# Design review: a nanobody against a transposase helix-turn-helix domain

A tyrosine on a helix, surrounded by phenylalanines and charged residues, marked the centre of this site. The target was a transposase putative helix-turn-helix domain-containing protein from Bacillales, and the binder was a 116-residue nanobody. All structures and binding outcomes here were computed, and none came from an assay.

Target sequence: MKRAYLIEIKPTTEQISKIRQTIGVCRYIYNLYISKNKEVYESEGKFLSGYDFSKWLNNIHTKECDQWIKEVSSKAVKQAIMNGDKAFKRFFKGLSKFPRYKKRRSNM

Starting nanobody: EVQLVESGGGLVQPGRSLTLSCAASGFTISRGYMGWYRQAPGKQRELVAAIWSENTEYADSVKGRFTISRDNAKNSIYLQMNSLRPEDTALYYCAALSERTYSFYWGQGTQVTVSS

Predicted complex (target, then binder):
Amino acid sequence: MKRAYLIEIKPTTEQISKIRQTIGVCRYIYNLYISKNKEVYESEGKFLSGYDFSKWLNNIHTKECDQWIKEVSSKAVKQAIMNGDKAFKRFFKGLSKFPRYKKRRSNM
Amino acid sequence: EVQLVESGGGLVQPGRSLTLSCAASGFTISRGYMGWYRQAPGKQRELVAAIWSENTEYADSVKGRFTISRDNAKNSIYLQMNSLRPEDTALYYCAALSERTYSFYWGQGTQVTVSS
Repeated sequence: MKRAYLIEIKPTTEQISKIRQTIGVCRYIYNLYISKNKEVYESEGKFLSGYDFSKWLNNIHTKECDQWIKEVSSKAVKQAIMNGDKAFKRFFKGLSKFPRYKKRRSNM
Repeated sequence: EVQLVESGGGLVQPGRSLTLSCAASGFTISRGYMGWYRQAPGKQRELVAAIWSENTEYADSVKGRFTISRDNAKNSIYLQMNSLRPEDTALYYCAALSERTYSFYWGQGTQVTVSS
């Protein structure tokens, strides 16, 4: 037996559940951004930046439907918004198709 | 079927002007997002100017020199290009965002060549 080990700690069932909640919220936020932009474009002729969407999410969408989002890392939510912003920027630059909704993956 | 037909390209000397036109058919441009994109040989396609509703956006390299406009009666957009430079040489494409499919429709392009 060696005197030094590599110690690997598998996540608990609860940690796996929390990771899946975070992934689900990030997917939801990304898809909400896509839907909000379609809505705003069709109704007002506008497109929201990630900053504009973040302001809307925090200031208007924050009521009762936002409480469960607060249980997820704000860094993860900001990253999901940034990913959406990048997807729209690539689309408007003519480098990609319009952002597509993300689907649930069952590998978690 | 949606079609976009660009015209107005050509060979011009530096400092001169051109007006590009893009006529749309198969849909009404109304308030929709439309834009001019360009691609020089060996380079990525880039946004030049866009118009949607009452908004416009320009690439930094063309601000103050190029003007996008829309004429709904002619179902067309235009690009007025002033003070042309050799680096403006490219194939210029018209693009439109479909509200039904949220994909871009592209024209075939019109060549603009700026050289002495």

Numbering runs sequentially along each chain, without an antibody scheme. In the starting model, binder Tyr33, Leu97, Glu99 and Tyr102 gathered around target Tyr41. Each round was compared with the baseline, the best design up to that point.

## Round 1: Y102R

The Y102R variant was predicted to bind far less tightly than the baseline. In CDR3, Tyr102 had rested against target Lys38, Tyr41, Glu42 and Phe98 and hydrogen-bonded to Glu42. Arginine gave no reliable pose, perhaps because a flexible, charged chain replaced the ring poorly.

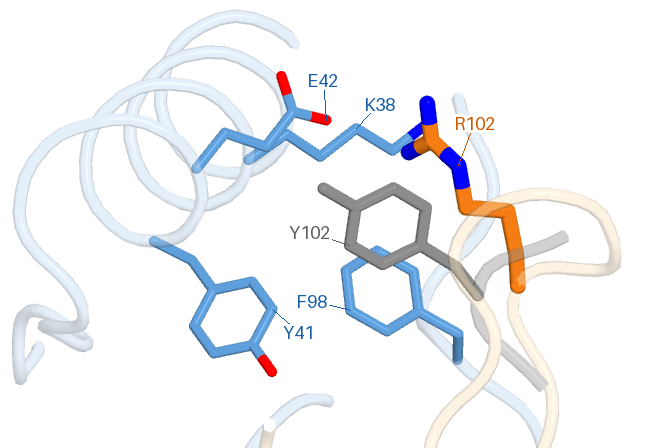
Y102R laid onto the earlier design's pose, with the old side chain gray, the new one orange, and target Lys38, Tyr41, Glu42 and Phe98 blue. Here and below, any dashes link polar atoms that lie close in one sampled model; the discussion ignores those that don't recur across predictions.

## Round 2: Y102L

The modelled effect of Y102L on binding was strongly detrimental. Leucine offered a hydrophobic surface without tyrosine's flat ring or hydroxyl, and the nanobody could not be placed with confidence. Hydrophobicity alone appeared insufficient.

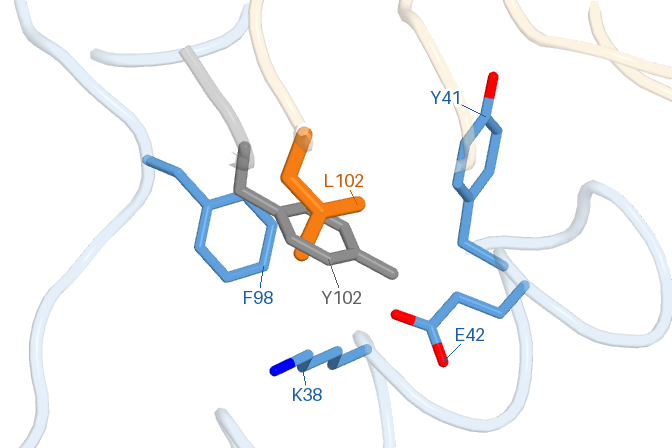
Y102L beside target Lys38, Tyr41, Glu42 and Phe98.

## Round 3: W52N+Y102E

As a pair, W52N+Y102E was expected to bind much more weakly than the baseline. It removed both the CDR2 tryptophan lying against target Phe47 and the CDR3 tyrosine. No dependable pose emerged, and the loss could not be divided between the mutations.

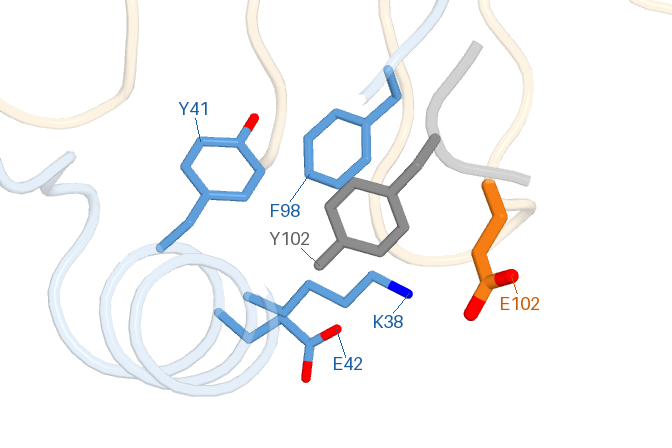
Y102E laid onto the earlier design's pose, with target Lys38, Tyr41, Glu42 and Phe98.

## Round 4: R31K+Y33N

The R31K+Y33N variant fell far below the baseline in predicted binding. In CDR1, Arg31 had hydrogen-bonded to the backbone of target Glu44, while Tyr33 had met target Tyr41, Phe47 and Phe92. Losing that aromatic packing could explain the uncertain pose, although neither mutation was tested separately.

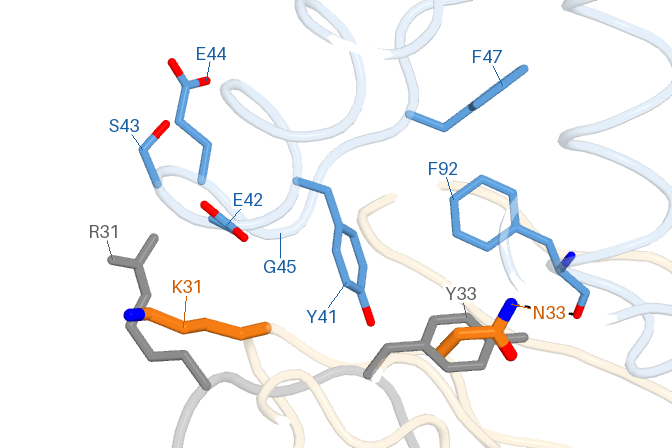
R31K+Y33N with target Tyr41, Glu44, Phe47, Phe92 and nearby residues.

## Round 5: Y102H

The computed effect of Y102H was a large loss of binding. Histidine kept an aromatic ring, yet yielded no trustworthy pose. Its smaller, more polar ring may have suited the surface around target Lys38 and Phe98 poorly.

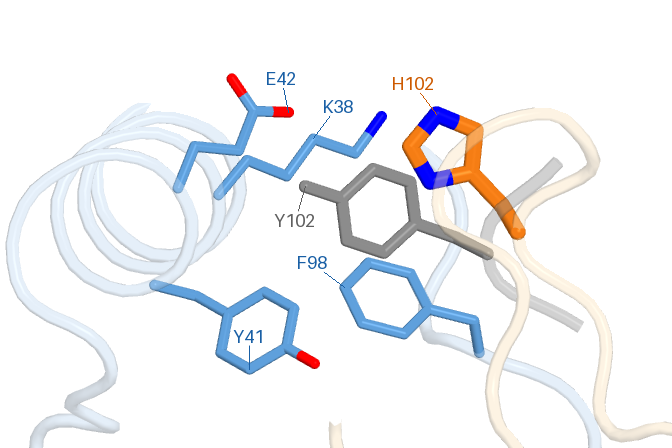
Y102H laid onto the earlier design's pose, near target Lys38, Tyr41, Glu42 and Phe98.

## Round 6: Y33F+Y102D

Taken together, Y33F+Y102D was expected to weaken binding greatly. Binder position 33 lost only a hydroxyl, whereas position 102 exchanged its ring for a short acid. The pose was unresolved, and the effect of Y33F itself remained unknown. The starting design was still the baseline.

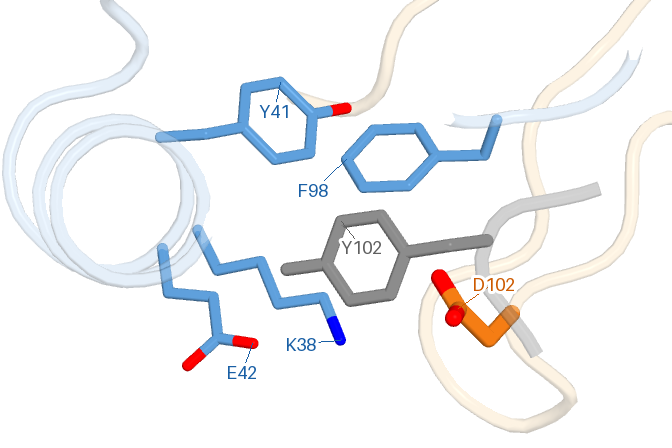
Y102D laid onto the earlier design's pose, among target Lys38, Tyr41, Glu42 and Phe98.

## Round 7: W52F+E99K

The W52F+E99K variant was predicted to bind more tightly and became the baseline. Binder Phe52 gave up the tryptophan's contact with target Phe47 and only grazed target Gly45. Binder Lys99 lay against target Tyr41, as the glutamate had. Reversing that charge near target Glu42 may have helped, but the contacts did not explain the gain, and neither mutation could take sole credit.

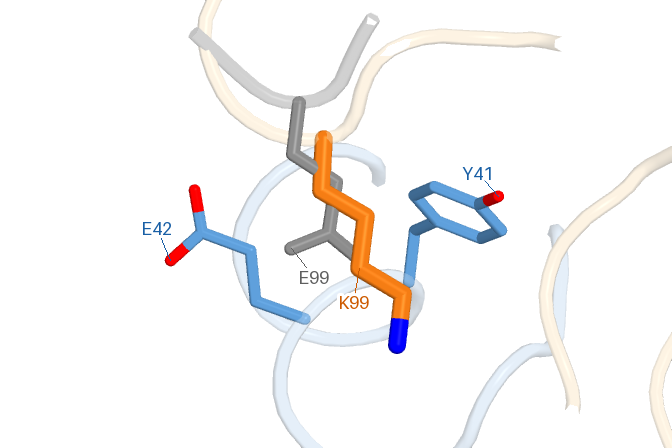
E99K beside target Tyr41 and Glu42.

## Round 8: Y102E

The predicted effect of Y102E on binding was detrimental. Glutamate retained contact with target Lys38 and Phe98, and replaced the hydrogen bond to target Glu42 with a salt bridge to that lysine. The new charge pair apparently did not compensate for the missing ring.

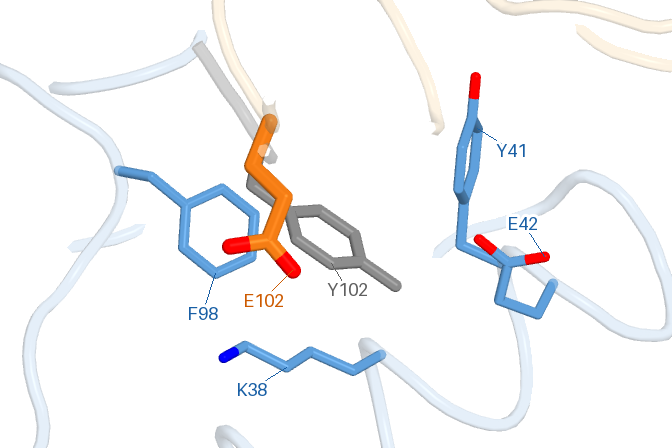
Y102E with target Lys38, Tyr41, Glu42 and Phe98.

## Round 9: F52Q

On its own, F52Q was expected to tighten binding, and it was carried forward. Where phenylalanine had brushed target Gly45, glutamine lay along target Lys46 and hydrogen-bonded to the backbone of target Phe47. An amide probably suited this loop because it could pair with exposed backbone groups.

Elsewhere, the backbones of binder Ser53 and Leu97 gained hydrogen bonds to target Gly45 and Tyr41, respectively. Leu97 also reached target Phe92, while binder Tyr37 lost contact with target Lys93.

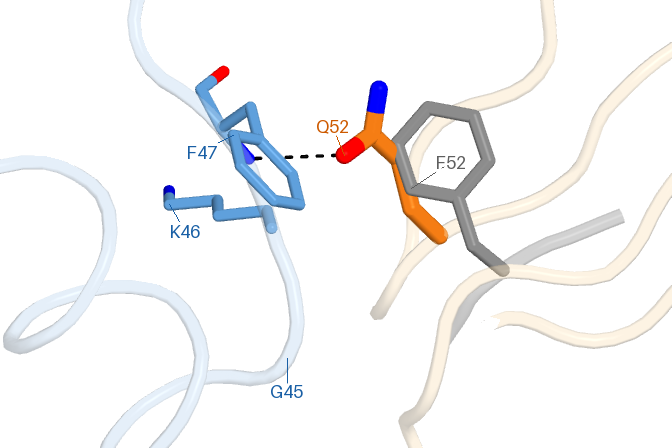
F52Q beside target Gly45, Lys46 and Phe47.

## Round 10: Y102F

The Y102F variant was modelled to bind about as tightly as the baseline, which kept its tyrosine. Phenylalanine lost the hydrogen bond to target Glu42 but sat against target Lys38, Tyr41, Glu42 and Phe98. This suggested that the six-membered ring mattered more than the hydroxyl.

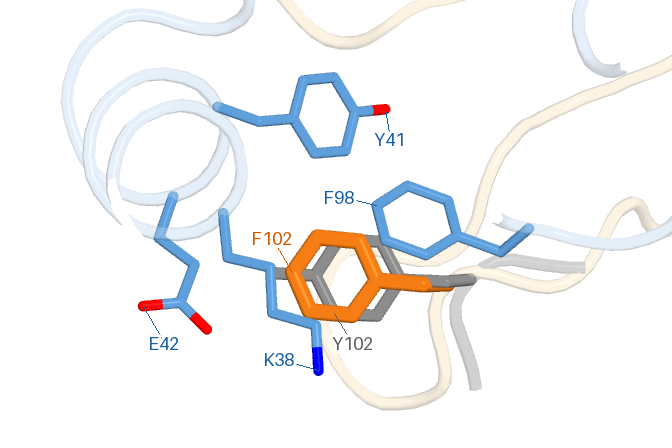
Y102F among target Lys38, Tyr41, Glu42 and Phe98.

## Round 11: Y102D

The effect of Y102D on computed binding was severely detrimental, and no convincing pose remained. Aspartate lacked the ring and, being shorter than glutamate, may have been less able to reach target Lys38 and Phe98.

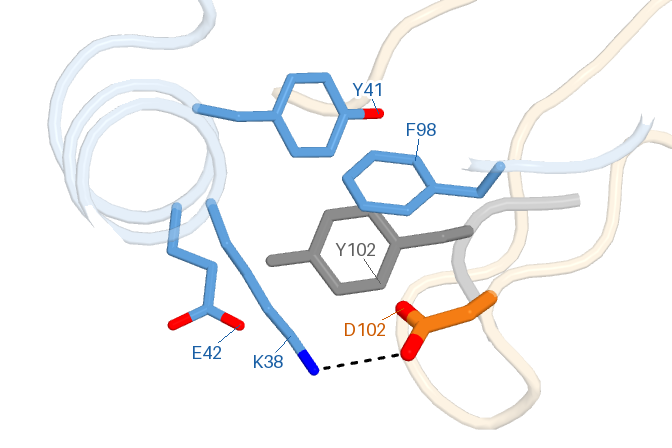
Y102D near target Lys38, Tyr41, Glu42 and Phe98.

## Round 12: Y33S+S53F

In combination, Y33S+S53F was expected to bind far less tightly than the baseline. It removed the binder ring facing target Tyr41 and Phe92, and added bulk where binder Ser53 had hydrogen-bonded to the target backbone at Glu44 and Gly45. Either change could have left the pose unsettled.

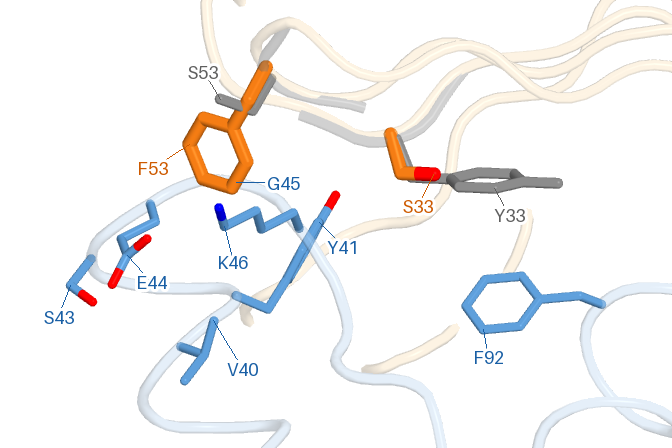
Y33S+S53F laid onto the earlier design's pose, with target residues including Tyr41, Glu44, Gly45, Lys46 and Phe92.

## Round 13: N55D

The N55D variant roughly matched the baseline in predicted binding and was not kept. In CDR2, Asn55 had scarcely reached target Lys46, whereas aspartate formed a salt bridge with it. The cost of stripping water from both charges may have offset their attraction.

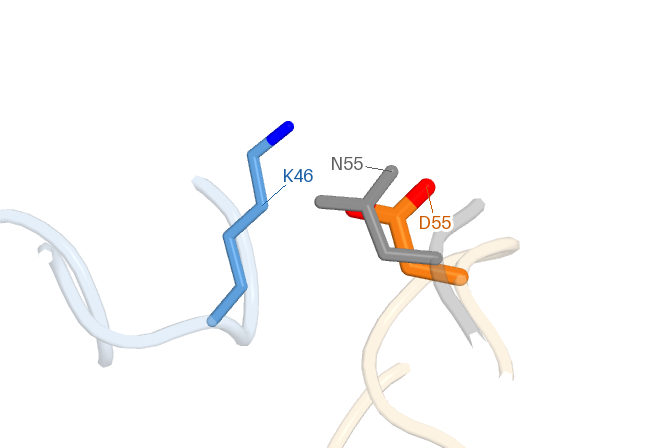
N55D beside target Lys46.

## Round 14: L97Q+Y102W

The modelled effect of L97Q+Y102W was a steep drop in binding. Binder Leu97 had nestled among target Tyr41, Phe47, Phe91 and Phe92. Glutamine may have been too polar there, or tryptophan too large at binder position 102. With no reliable pose or separate variants, the cause stayed open.

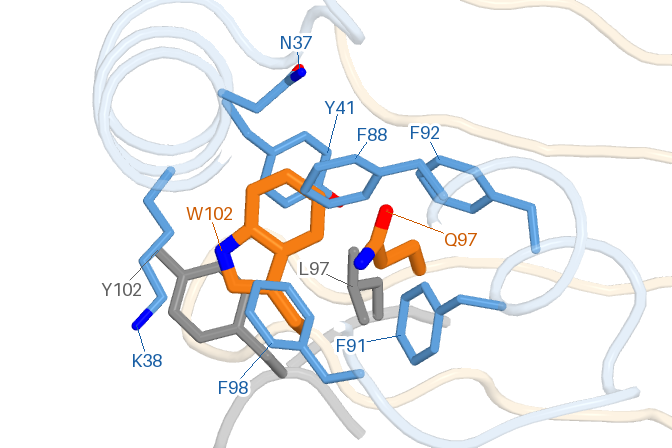
L97Q+Y102W with target residues including Lys38, Tyr41, Phe91, Phe92 and Phe98.

## Round 15: G32R

Taken alone, G32R was expected to bind more tightly, and it became the baseline. Like the glycine before it, this CDR1 arginine only skimmed target Tyr41 and Gly45, so the benefit may have been indirect. Binder Lys99 gained packing against target Glu42 and a hydrogen bond to its backbone, and binder Tyr102 gained contact with target Tyr41. Binder Leu97 and Phe104 both lost contact with target Phe92.

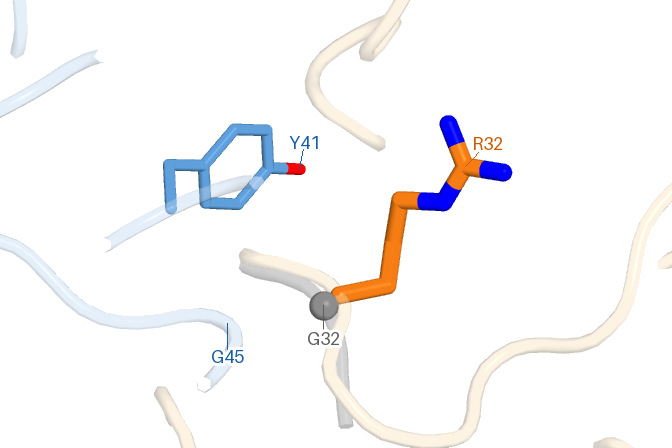
G32R near target Tyr41 and Gly45.

## Round 16: Y33W+L97Y

The Y33W+L97Y variant was predicted to bind far less tightly than the baseline. Binder Trp33 kept its backbone hydrogen bond and its contact with target Phe92, but its other packing shifted from target Tyr41 to Phe47. Binder Tyr97 added target Phe98 to its contacts but lost its backbone hydrogen bond to target Tyr41.

Binder Gln52 also lost its hydrogen bond to target Phe47, and binder Arg31 and Ser53 lost packing. Gains elsewhere, including a salt bridge from binder Lys99 to target Glu42, did not compensate. The larger rings may have distorted a closely fitted centre.

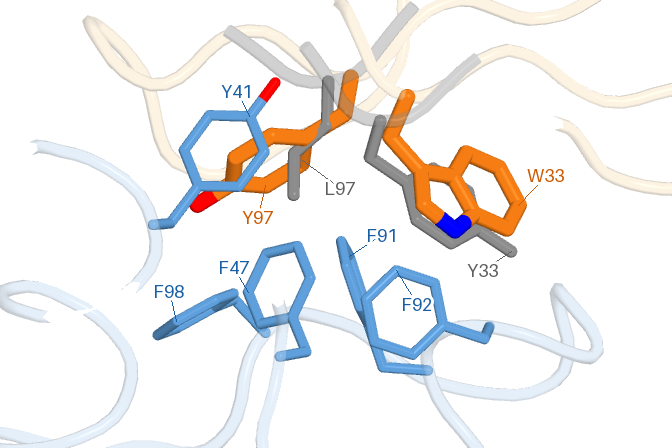
Y33W+L97Y among target Tyr41, Phe47, Phe91, Phe92 and Phe98.

## The final design: G32R+W52Q+E99K

The best design came from round 15 and was predicted to bind far better than the start, with a confidently modelled interface.

Final sequence: EVQLVESGGGLVQPGRSLTLSCAASGFTISRRYMGWYRQAPGKQRELVAAIQSENTEYADSVKGRFTISRDNAKNSIYLQMNSLRPEDTALYYCAALSKRTYSFYWGQGTQVTVSS

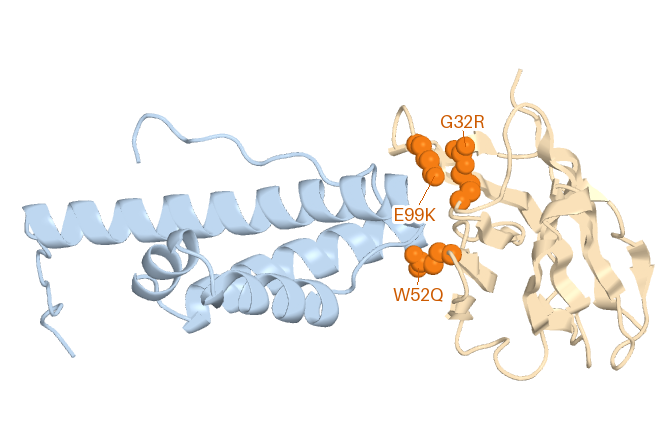
The whole final complex, with the target pale blue, the binder pale orange and the side chains that differ from the start as orange spheres.

## What the predictions favored

The predictions favored a compact hydrophobic core of binder Tyr33, Leu97 and Tyr102 around target Tyr41 and its neighbouring phenylalanines. Binder Phe104 supported it against target Phe91, and framework Tyr37 hydrogen-bonded to the backbone of target Phe92. The evidence was clearest at binder position 102, where tyrosine and phenylalanine served about equally and arginine, leucine, histidine, glutamate and aspartate all fared worse.

Around that core, the models preferred polar binder residues: glutamine at 52 to meet the target's loop backbone, and arginine at 32. Lysine at 99 fitted beside target Glu42, though it was never tested alone. The predictions argued against replacing core packing with polar groups or enlarging several core residues at once, with the caveat that positions 33 and 97 changed only in double mutants. They gave no reason to accept a mutation merely because it added a salt bridge.